A minibinder against a gene transfer agent protein from Alphaproteobacteria

An arginine in a loop, followed directly by a helical lysine and another arginine, marks the binding site on this gene transfer agent protein from Alphaproteobacteria. Beside this basic patch lie a proline and a tryptophan, joined by a loop. The binder is a 91-residue minibinder. All structures here are computed, and every verdict on binding comes from calculation, not experiment.

Target sequence: MSASAALQKAVHDALVADAGVGALVGDRIYDGAPSTAVFPYLEFGPSDFVPDIAECVTTRIETLQIDCWARNQGRKRICAEIVDAVHAALHQRDLTLSAPYRVLWIEATGRTTPDPDGITWHGIVTVEAEVQTHGAGA

Starting binder: GKLYEANVTEIIDLDPKHGNYLIKFDVEIDGEVYEGELWTFDYEGKLVAMIDIDVPGEDYVVDSYDPDENIARILDDDDNVIELKLVSKLN

Structure prediction before any mutation:
């Protein structure tokens, strides 16, 4: 399992476990939402990483986007509430990753923007985390 | 519906080629001043608008937007019609 995959799994598990997120989206947290997805839902978006230079320790700065899709006839509130709940579930939280990975720090930022269809609001939560590979020599 | 004057504070050209602008304003409602944002889009050849006004406990939606008169017809949580006349003091 890669560091990126380990981070996404830990983020997914944290969102599934969070009562605030669950009250808003239920279990509708997708990696590739189906075309029949019921609003509101969360979807994993783009991810990337850059190497971080740390002697004796292999680390990367991981970036992971979570898209929040909500429809309430063009009203924003539900989308804003979901973004706040996702942010609260992840920002500066202690996530458990699969061995050999661990998170040194995690930060989340959120924003909302309307979709041009006039009925959908798009929430964007960006997660940034430094992921260490424990015991790796390179 | 009730008419309010909304004072435009900033206009941001998000994607002018697609008619996508963000209009920031403030508006006085029942003696209190609130900040708001109106997005416009050219969607499938039609003008679409979406709105957010920072009124606690209220969640608005655009019913229609007249760009020639700069009047946004919006609905509150109870579907009451409110009209916002967007007035610019930017010269």
């Amino acid at each position: 399992m890669s560091a990126s995959a380990a981070l996404q799994k830990a983020v997914h598990d944290a969102l599934v476990a969070d009562a605030g997120v669950g009250a808003l989206v239920g279990d509708r947290i997708y990696d590739g939402a189906p075309s029949t997805a019921v609003f509101p839902y969360l979807e994993f978006g783009p991810s990337d990483f850059v190497p971080d230079i740390a002697e004796c320790v292999t680390t990367r700065i991981e970036t992971l986007q979570i898209d929040c899709w909500a429809r309430n006839q063009g009203r924003k509130r539900i989308c804003a509430e979901i973004v706040d709940a996702v942010h609260a579930a992840l920002h500066q939280r202690d996530l458990t990753l699969s061995a050999p990975y661990r998170v040194l720090w995690i930060e989340a930022t959120g924003r909302t923007t309307p979709d041009p269809d006039g009925i959908t609001w798009h929430g964007i939560v960006t997660v940034e985390a430094e992921v260490q590979t424990h015991g790796a020599g390179a | 519906g009730k008419l309010y004057e909304a004072n435009v504070t900033e206009i941001i050209d998000l994607d002018p080629k697609h008619g996508n602008y963000l209009i920031k304003f403030d508006v006085e409602i029942d003696g209190e001043v609130y900040e708001g944002e109106l997005w416009t889009f050219d969607y499938e050849g039609k003008l679409v608008a979406m709105i957010d006004i920072d009124v606690p406990g209220e969640d608005y939606v655009v019913d229609s937007y007249d760009p020639d008169e700069n009047i946004a017809r919006i609905l509150d949580d109870d579907d009451n019609v409110i009209e916002l006349k967007l007035v610019s003091k930017l010269n």

The basic patch is the target's R75, K76 and R77. In the starting model, the binder meets it with D52, the loop from G57 to D59, V61, D76, D77 and D79. The binder's W39, F41, Y43 and M50 cover the target's stretch from P114 to W121. Each variant makes one swap in the reference, the best design so far, and is compared with it.

D59L, in a binder loop, reduces predicted binding sharply. The aspartate lies against the target's R75 and R77, and its side chain hydrogen bonds to the backbone of K76 and R77, a typical arrangement at the start of a helix. A leucine side chain cannot accept such bonds, which probably contributes to the loss. The variant cannot be placed reliably on the target, and the starting design remains the reference.

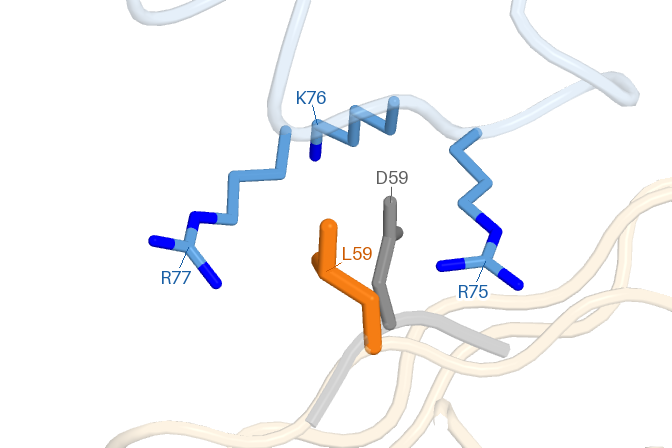
The binder's D59L swap beside target R75, K76 and R77, with the old side chain gray, the new one orange and target residues blue. Only one of the repeated predictions is pictured each time, with dashes for its possible hydrogen bonds; the text goes by what most predictions agree on, which may be fewer bonds.

L75I, in the binder's sixth strand, is expected to hurt. Both side chains only graze the target's R75, but the binder's D79 loses its salt bridge to that arginine. Isoleucine branches closer to the backbone and may shift the neighboring residues. Leucine stays.

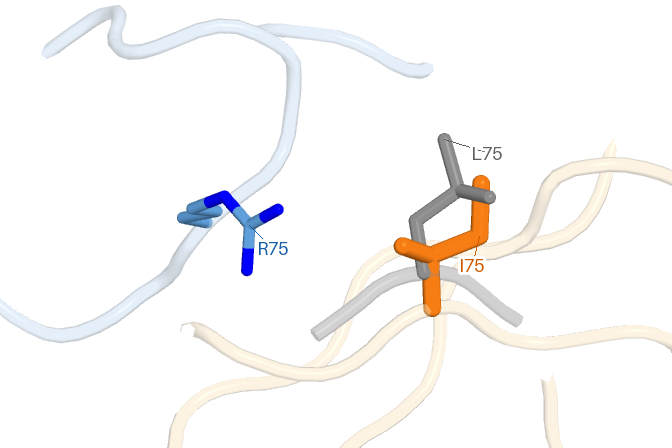
The binder's L75I swap near target R75.

With D76Y, next along that strand, the modelled interaction gets weaker. The aspartate's backbone hydrogen bonds to the target's R75, whereas tyrosine makes no lasting contact. The binder's D77 also loses its salt bridges to R75 and R77, and D79 its bridge to R75. The bulky ring seems to unsettle this whole acidic segment, and the swap is dropped.

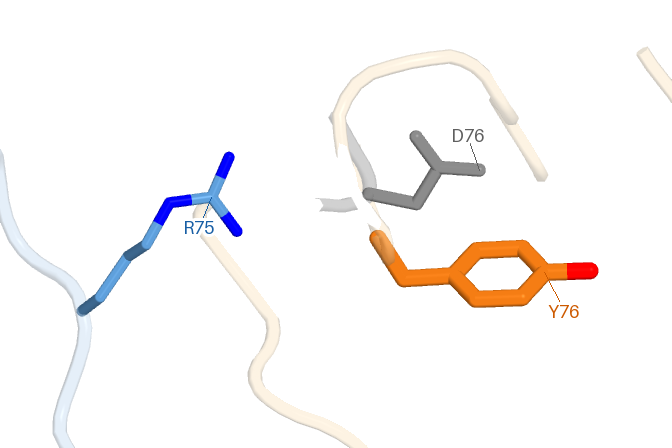
The binder's D76Y swap near target R75.

M50K, in the fourth strand, is strongly disfavored by the calculation. Methionine nestles among the target's G74, P114, G118, I119 and W121, and with lysine no dependable binding arrangement emerges. The side chains are similar in length, so the likely problem is a charge in largely nonpolar surroundings. Methionine is kept.

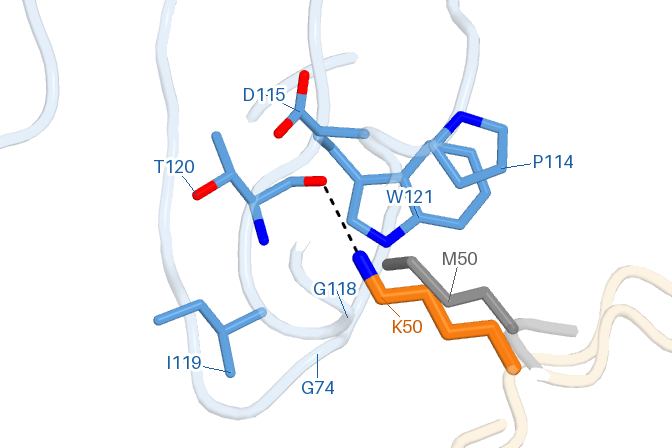
The binder's M50K swap among target G74, P114, G118, I119 and W121.

Predicted binding is reduced by D52Y, further along the same strand. Aspartate rests against the target's K76 and forms a salt bridge with it. Tyrosine still touches the lysine but cannot pair with its charge, and its extra bulk may also count against it. The reference stands.

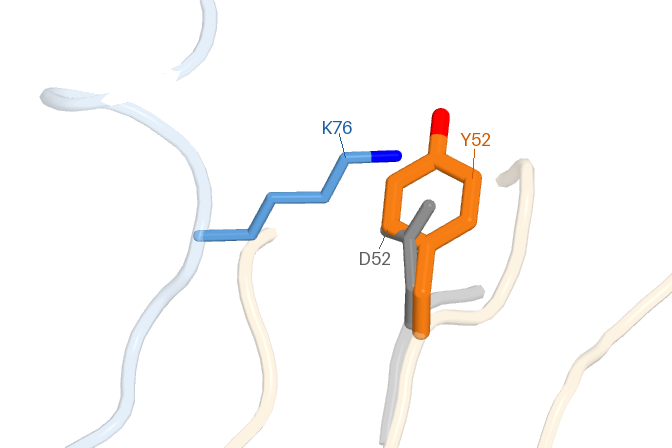
The binder's D52Y swap beside target K76.

D52E also weakens the modelled interaction. Glutamate keeps both the packing and the salt bridge with the target's K76, so the contacts do not explain the loss. Taken with the tyrosine result, it suggests that short reach matters here and that charge alone is not enough. Aspartate stays.

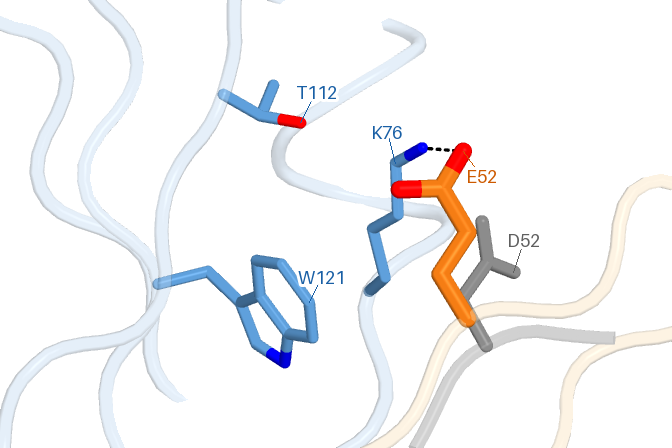
The binder's D52E swap with target K76, T112 and W121.

Back in the loop, D59W is expected to hurt. Tryptophan lies against the target's K76, R77 and A80, but the aspartate's contact with R75 and its hydrogen bonds to the target backbone are gone. A broad ring apparently cannot make up for those polar interactions, and it is not adopted.

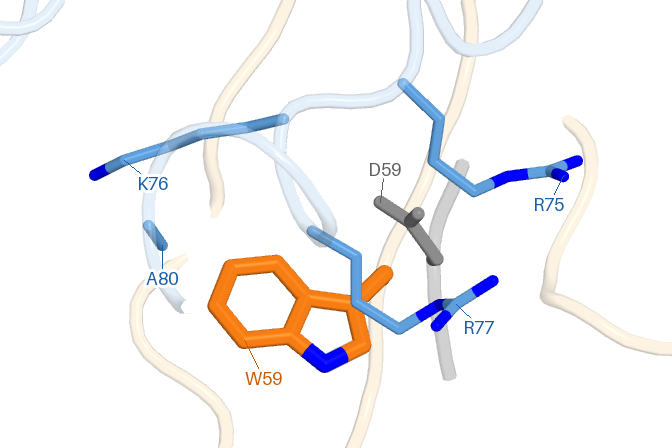
The binder's D59W swap beside target R75, K76, R77 and A80.

F41N, in the third strand, leaves predicted binding about unchanged. Phenylalanine spans the target's P114, D115 and P116, while asparagine reaches only P116. Meanwhile the binder's V48 comes to rest against the target's G118, which may offset the loss. The ring looks dispensable, but with no clear gain the reference keeps it.

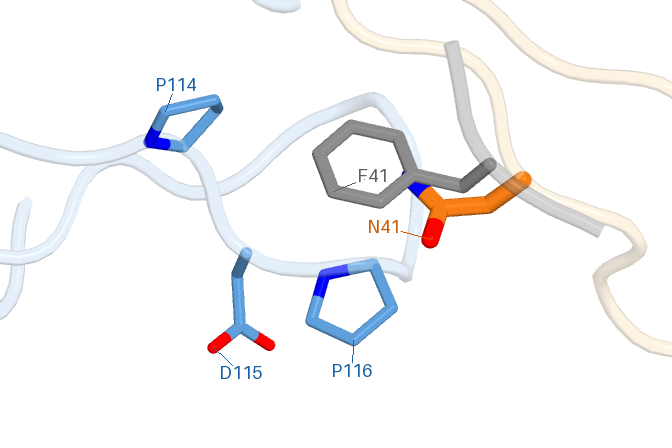
The binder's F41N swap beside target P114, D115 and P116.

The calculation disfavors D59E. Glutamate still lies against the target's R75 and R77, still bonds to the backbone of K76 and R77, and adds a salt bridge to R77. However, the hydrogen bond from the binder's backbone to R75 disappears. The longer side chain may push the loop out of position, and aspartate is retained.

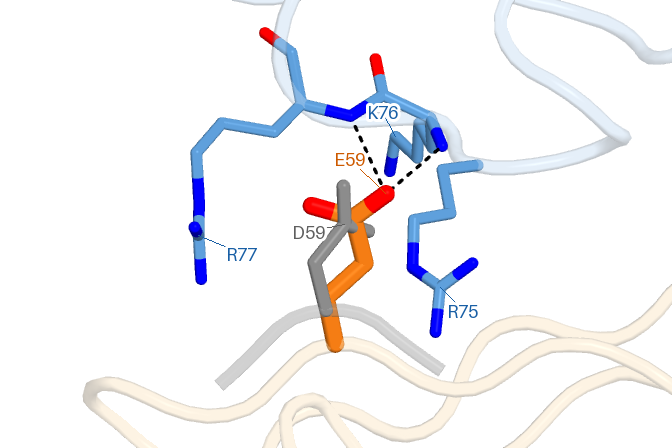
The binder's D59E swap beside target R75, K76 and R77.

With D59Q, the modelled interaction gets much weaker. The complex is too uncertain to show what replaces the aspartate's bonds to the target's R75, K76 and R77. Glutamine has the length of glutamate without the charge, so the pair suggests that both charge and length matter. Why tryptophan fares less badly is unclear. D59 stays.

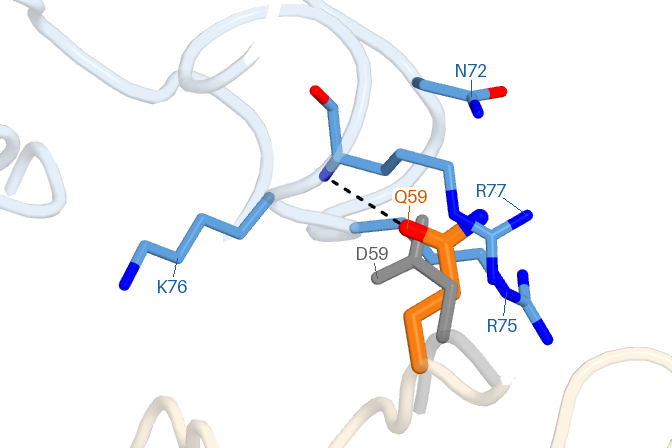
The binder's D59Q swap with target N72, R75, K76 and R77.

V61A, in the fifth strand, improves predicted binding. Valine touches the target's G74 and R75, and alanine touches only R75. The gain comes with less contact, so one possible reading is that valine slightly crowds the target loop and a methyl group fits more easily. This variant becomes the reference.

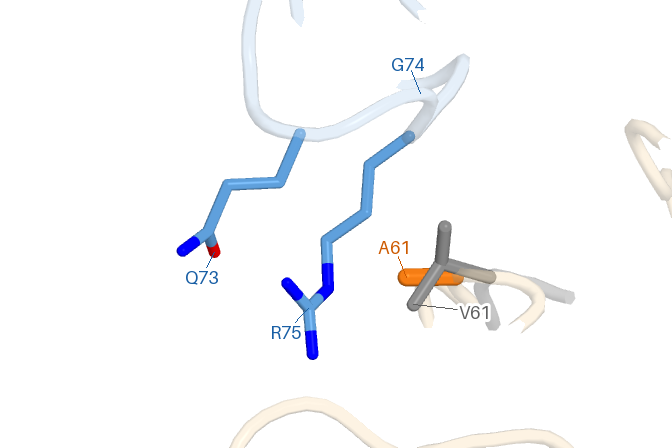
The binder's V61A swap beside target Q73, G74 and R75.

A61H, at the same position, is disfavored by the calculation. Histidine keeps the contact with the target's R75 and adds a hydrogen bond to it. The binder's E58 also recovers a backbone hydrogen bond to R77, present at the start but missing from the current reference. These additions do not account for a loss, but the result fits the idea of limited room. Alanine stays.

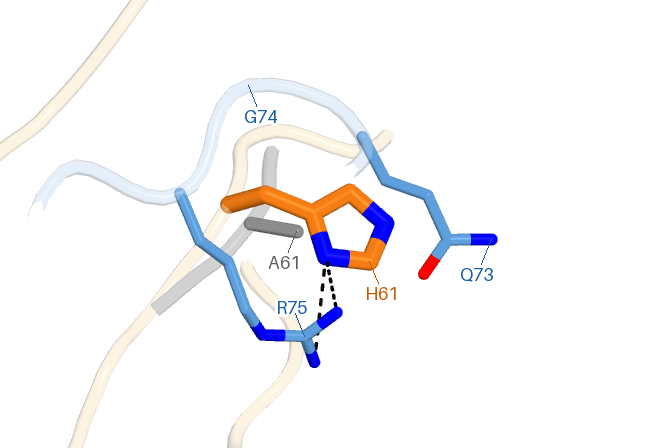
The binder's A61H swap beside target Q73, G74 and R75.

Predicted binding is essentially unchanged by E58K, in the binder loop. Glutamate only brushes the target's R77, and the lysine variant hydrogen bonds to it through the binder's backbone. Even a charge reversal makes little difference, which suggests that this side chain contributes little. The reference is kept.

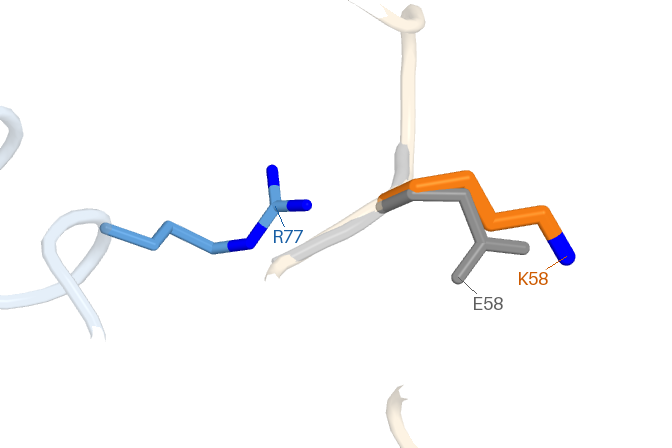
The binder's E58K swap near target R77.

E58D is expected neither to help nor to hurt. Like glutamate, aspartate makes only a glancing contact with the target's R77. The position appears tolerant of changes in length as well as charge, and glutamate remains.

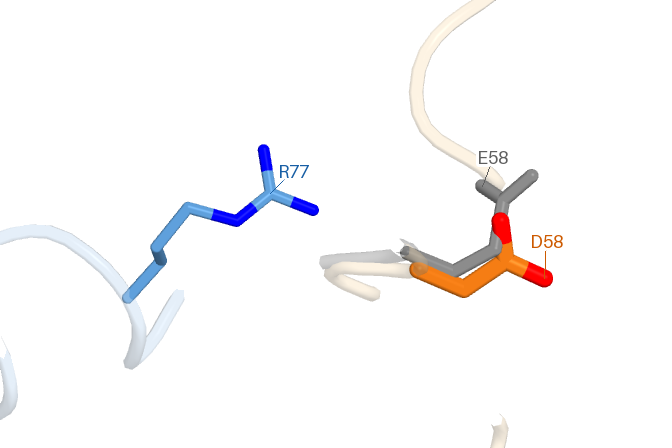
The binder's E58D swap near target R77.

With D77A, in the loop after the sixth strand, the modelled interaction gets stronger. In the reference, this aspartate forms a salt bridge with the target's R77. Alanine gives that up and only skims R75, while the binder's E58 regains its backbone hydrogen bond to R77. That bond also appeared with A61H and E58K, so it is an incomplete explanation. Removing a charge may ease repulsion among the binder's clustered acids. The swap joins V61A in the reference.

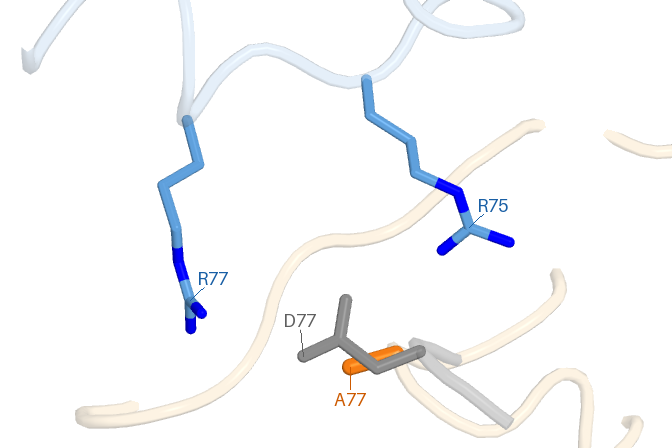
The binder's D77A swap near target R75 and R77.

D79E, in the seventh strand, has little effect on predicted binding. Both acids form a salt bridge with the target's R75, whose long, flexible side chain can probably adjust to either. The reference keeps aspartate.

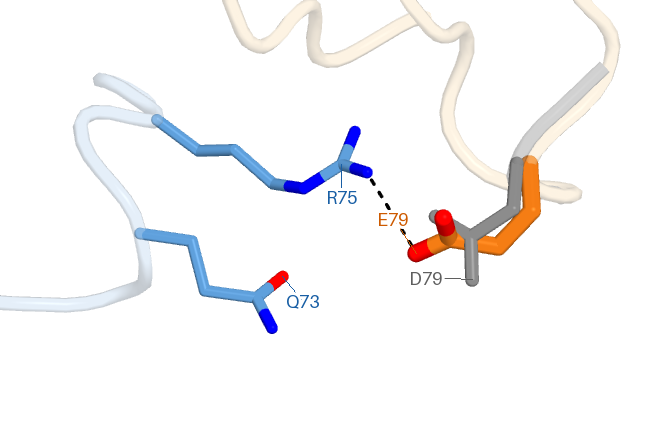
The binder's D79E swap with target Q73 and R75.

Y60D, in the loop just before the fifth strand, is expected to hurt badly. Tyrosine makes only marginal contact with the target's G74 and R75, yet without it the calculation finds no reliable placement for the binder. Such light contacts do not explain so large a loss. The ring may support the binder's own structure, including the loop that presents D59. Tyrosine is retained.

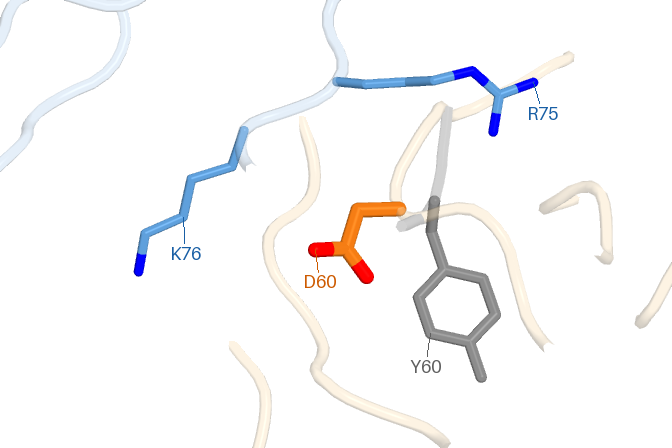
The binder's Y60D swap, with the variant laid onto the earlier design's pose, near target R75 and K76.

V48T, in the fourth strand, is favored by the calculation. Valine sits against the target's G118. Threonine instead lies against D117 and hydrogen bonds to the backbone of P116. It has nearly the same shape as valine, so the gain plausibly comes from its hydroxyl finding a partner in the target loop. The swap is carried forward.

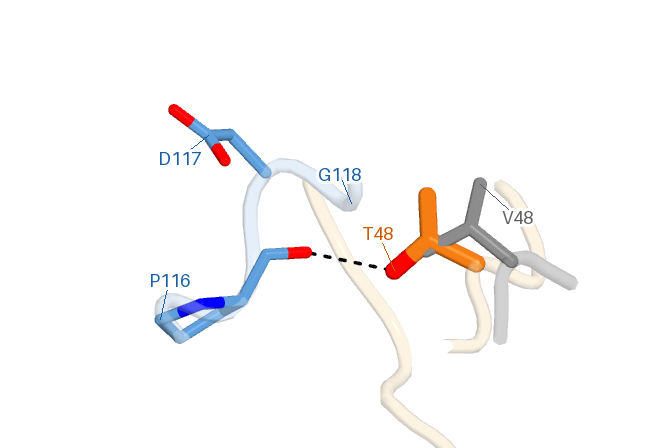
The binder's V48T swap beside target P116, D117 and G118.

The best design overall combines V48T, V61A and D77A. Its predicted binding is greatly improved over the start, and its interface is modelled with confidence. In that model, the binder's L75 also joins D76 in hydrogen bonding to the target's R75 through its backbone.

Final binder: GKLYEANVTEIIDLDPKHGNYLIKFDVEIDGEVYEGELWTFDYEGKLTAMIDIDVPGEDYAVDSYDPDENIARILDADDNVIELKLVSKLN

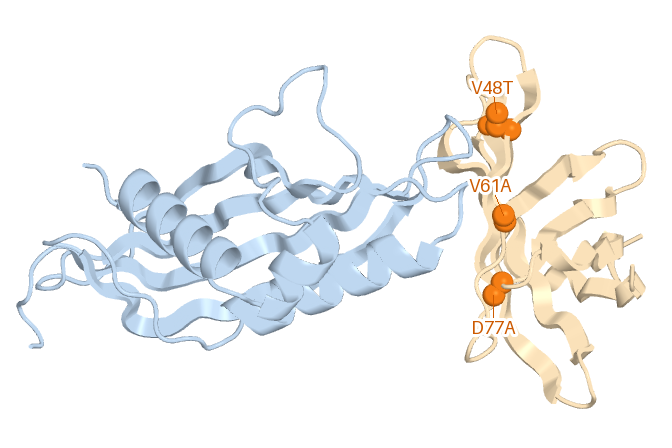
The whole final complex, with the target pale blue, the binder pale orange and the side chains that differ from the start as orange spheres.

At the target's basic patch, the predictions favor short acids in particular places. Binder position 59 does best with aspartate, bonded to the backbone of K76 and R77, and position 52 with aspartate paired to K76. Position 79 takes either acid opposite R75. Leucine at 75, aspartate at 76 and tyrosine at 60 are each preferred to the one alternative tried, although their side chains appear to do little directly at the interface. More negative charge is not always favored: alanine beats aspartate at binder position 77, and position 58 accepts either charge.

Along the target's stretch from P114 to W121, the predictions favor nonpolar methionine at binder position 50 and a small hydrogen bond donor, threonine, at 48. The binder's W39 and Y43 supply aromatic contacts but are untested, while position 41 tolerates asparagine. The calculations argue against a positive charge at 50, longer or neutral side chains at 52 and 59, loss of the ring at 60, and bulk at 61, where alanine is the best of the residues tried.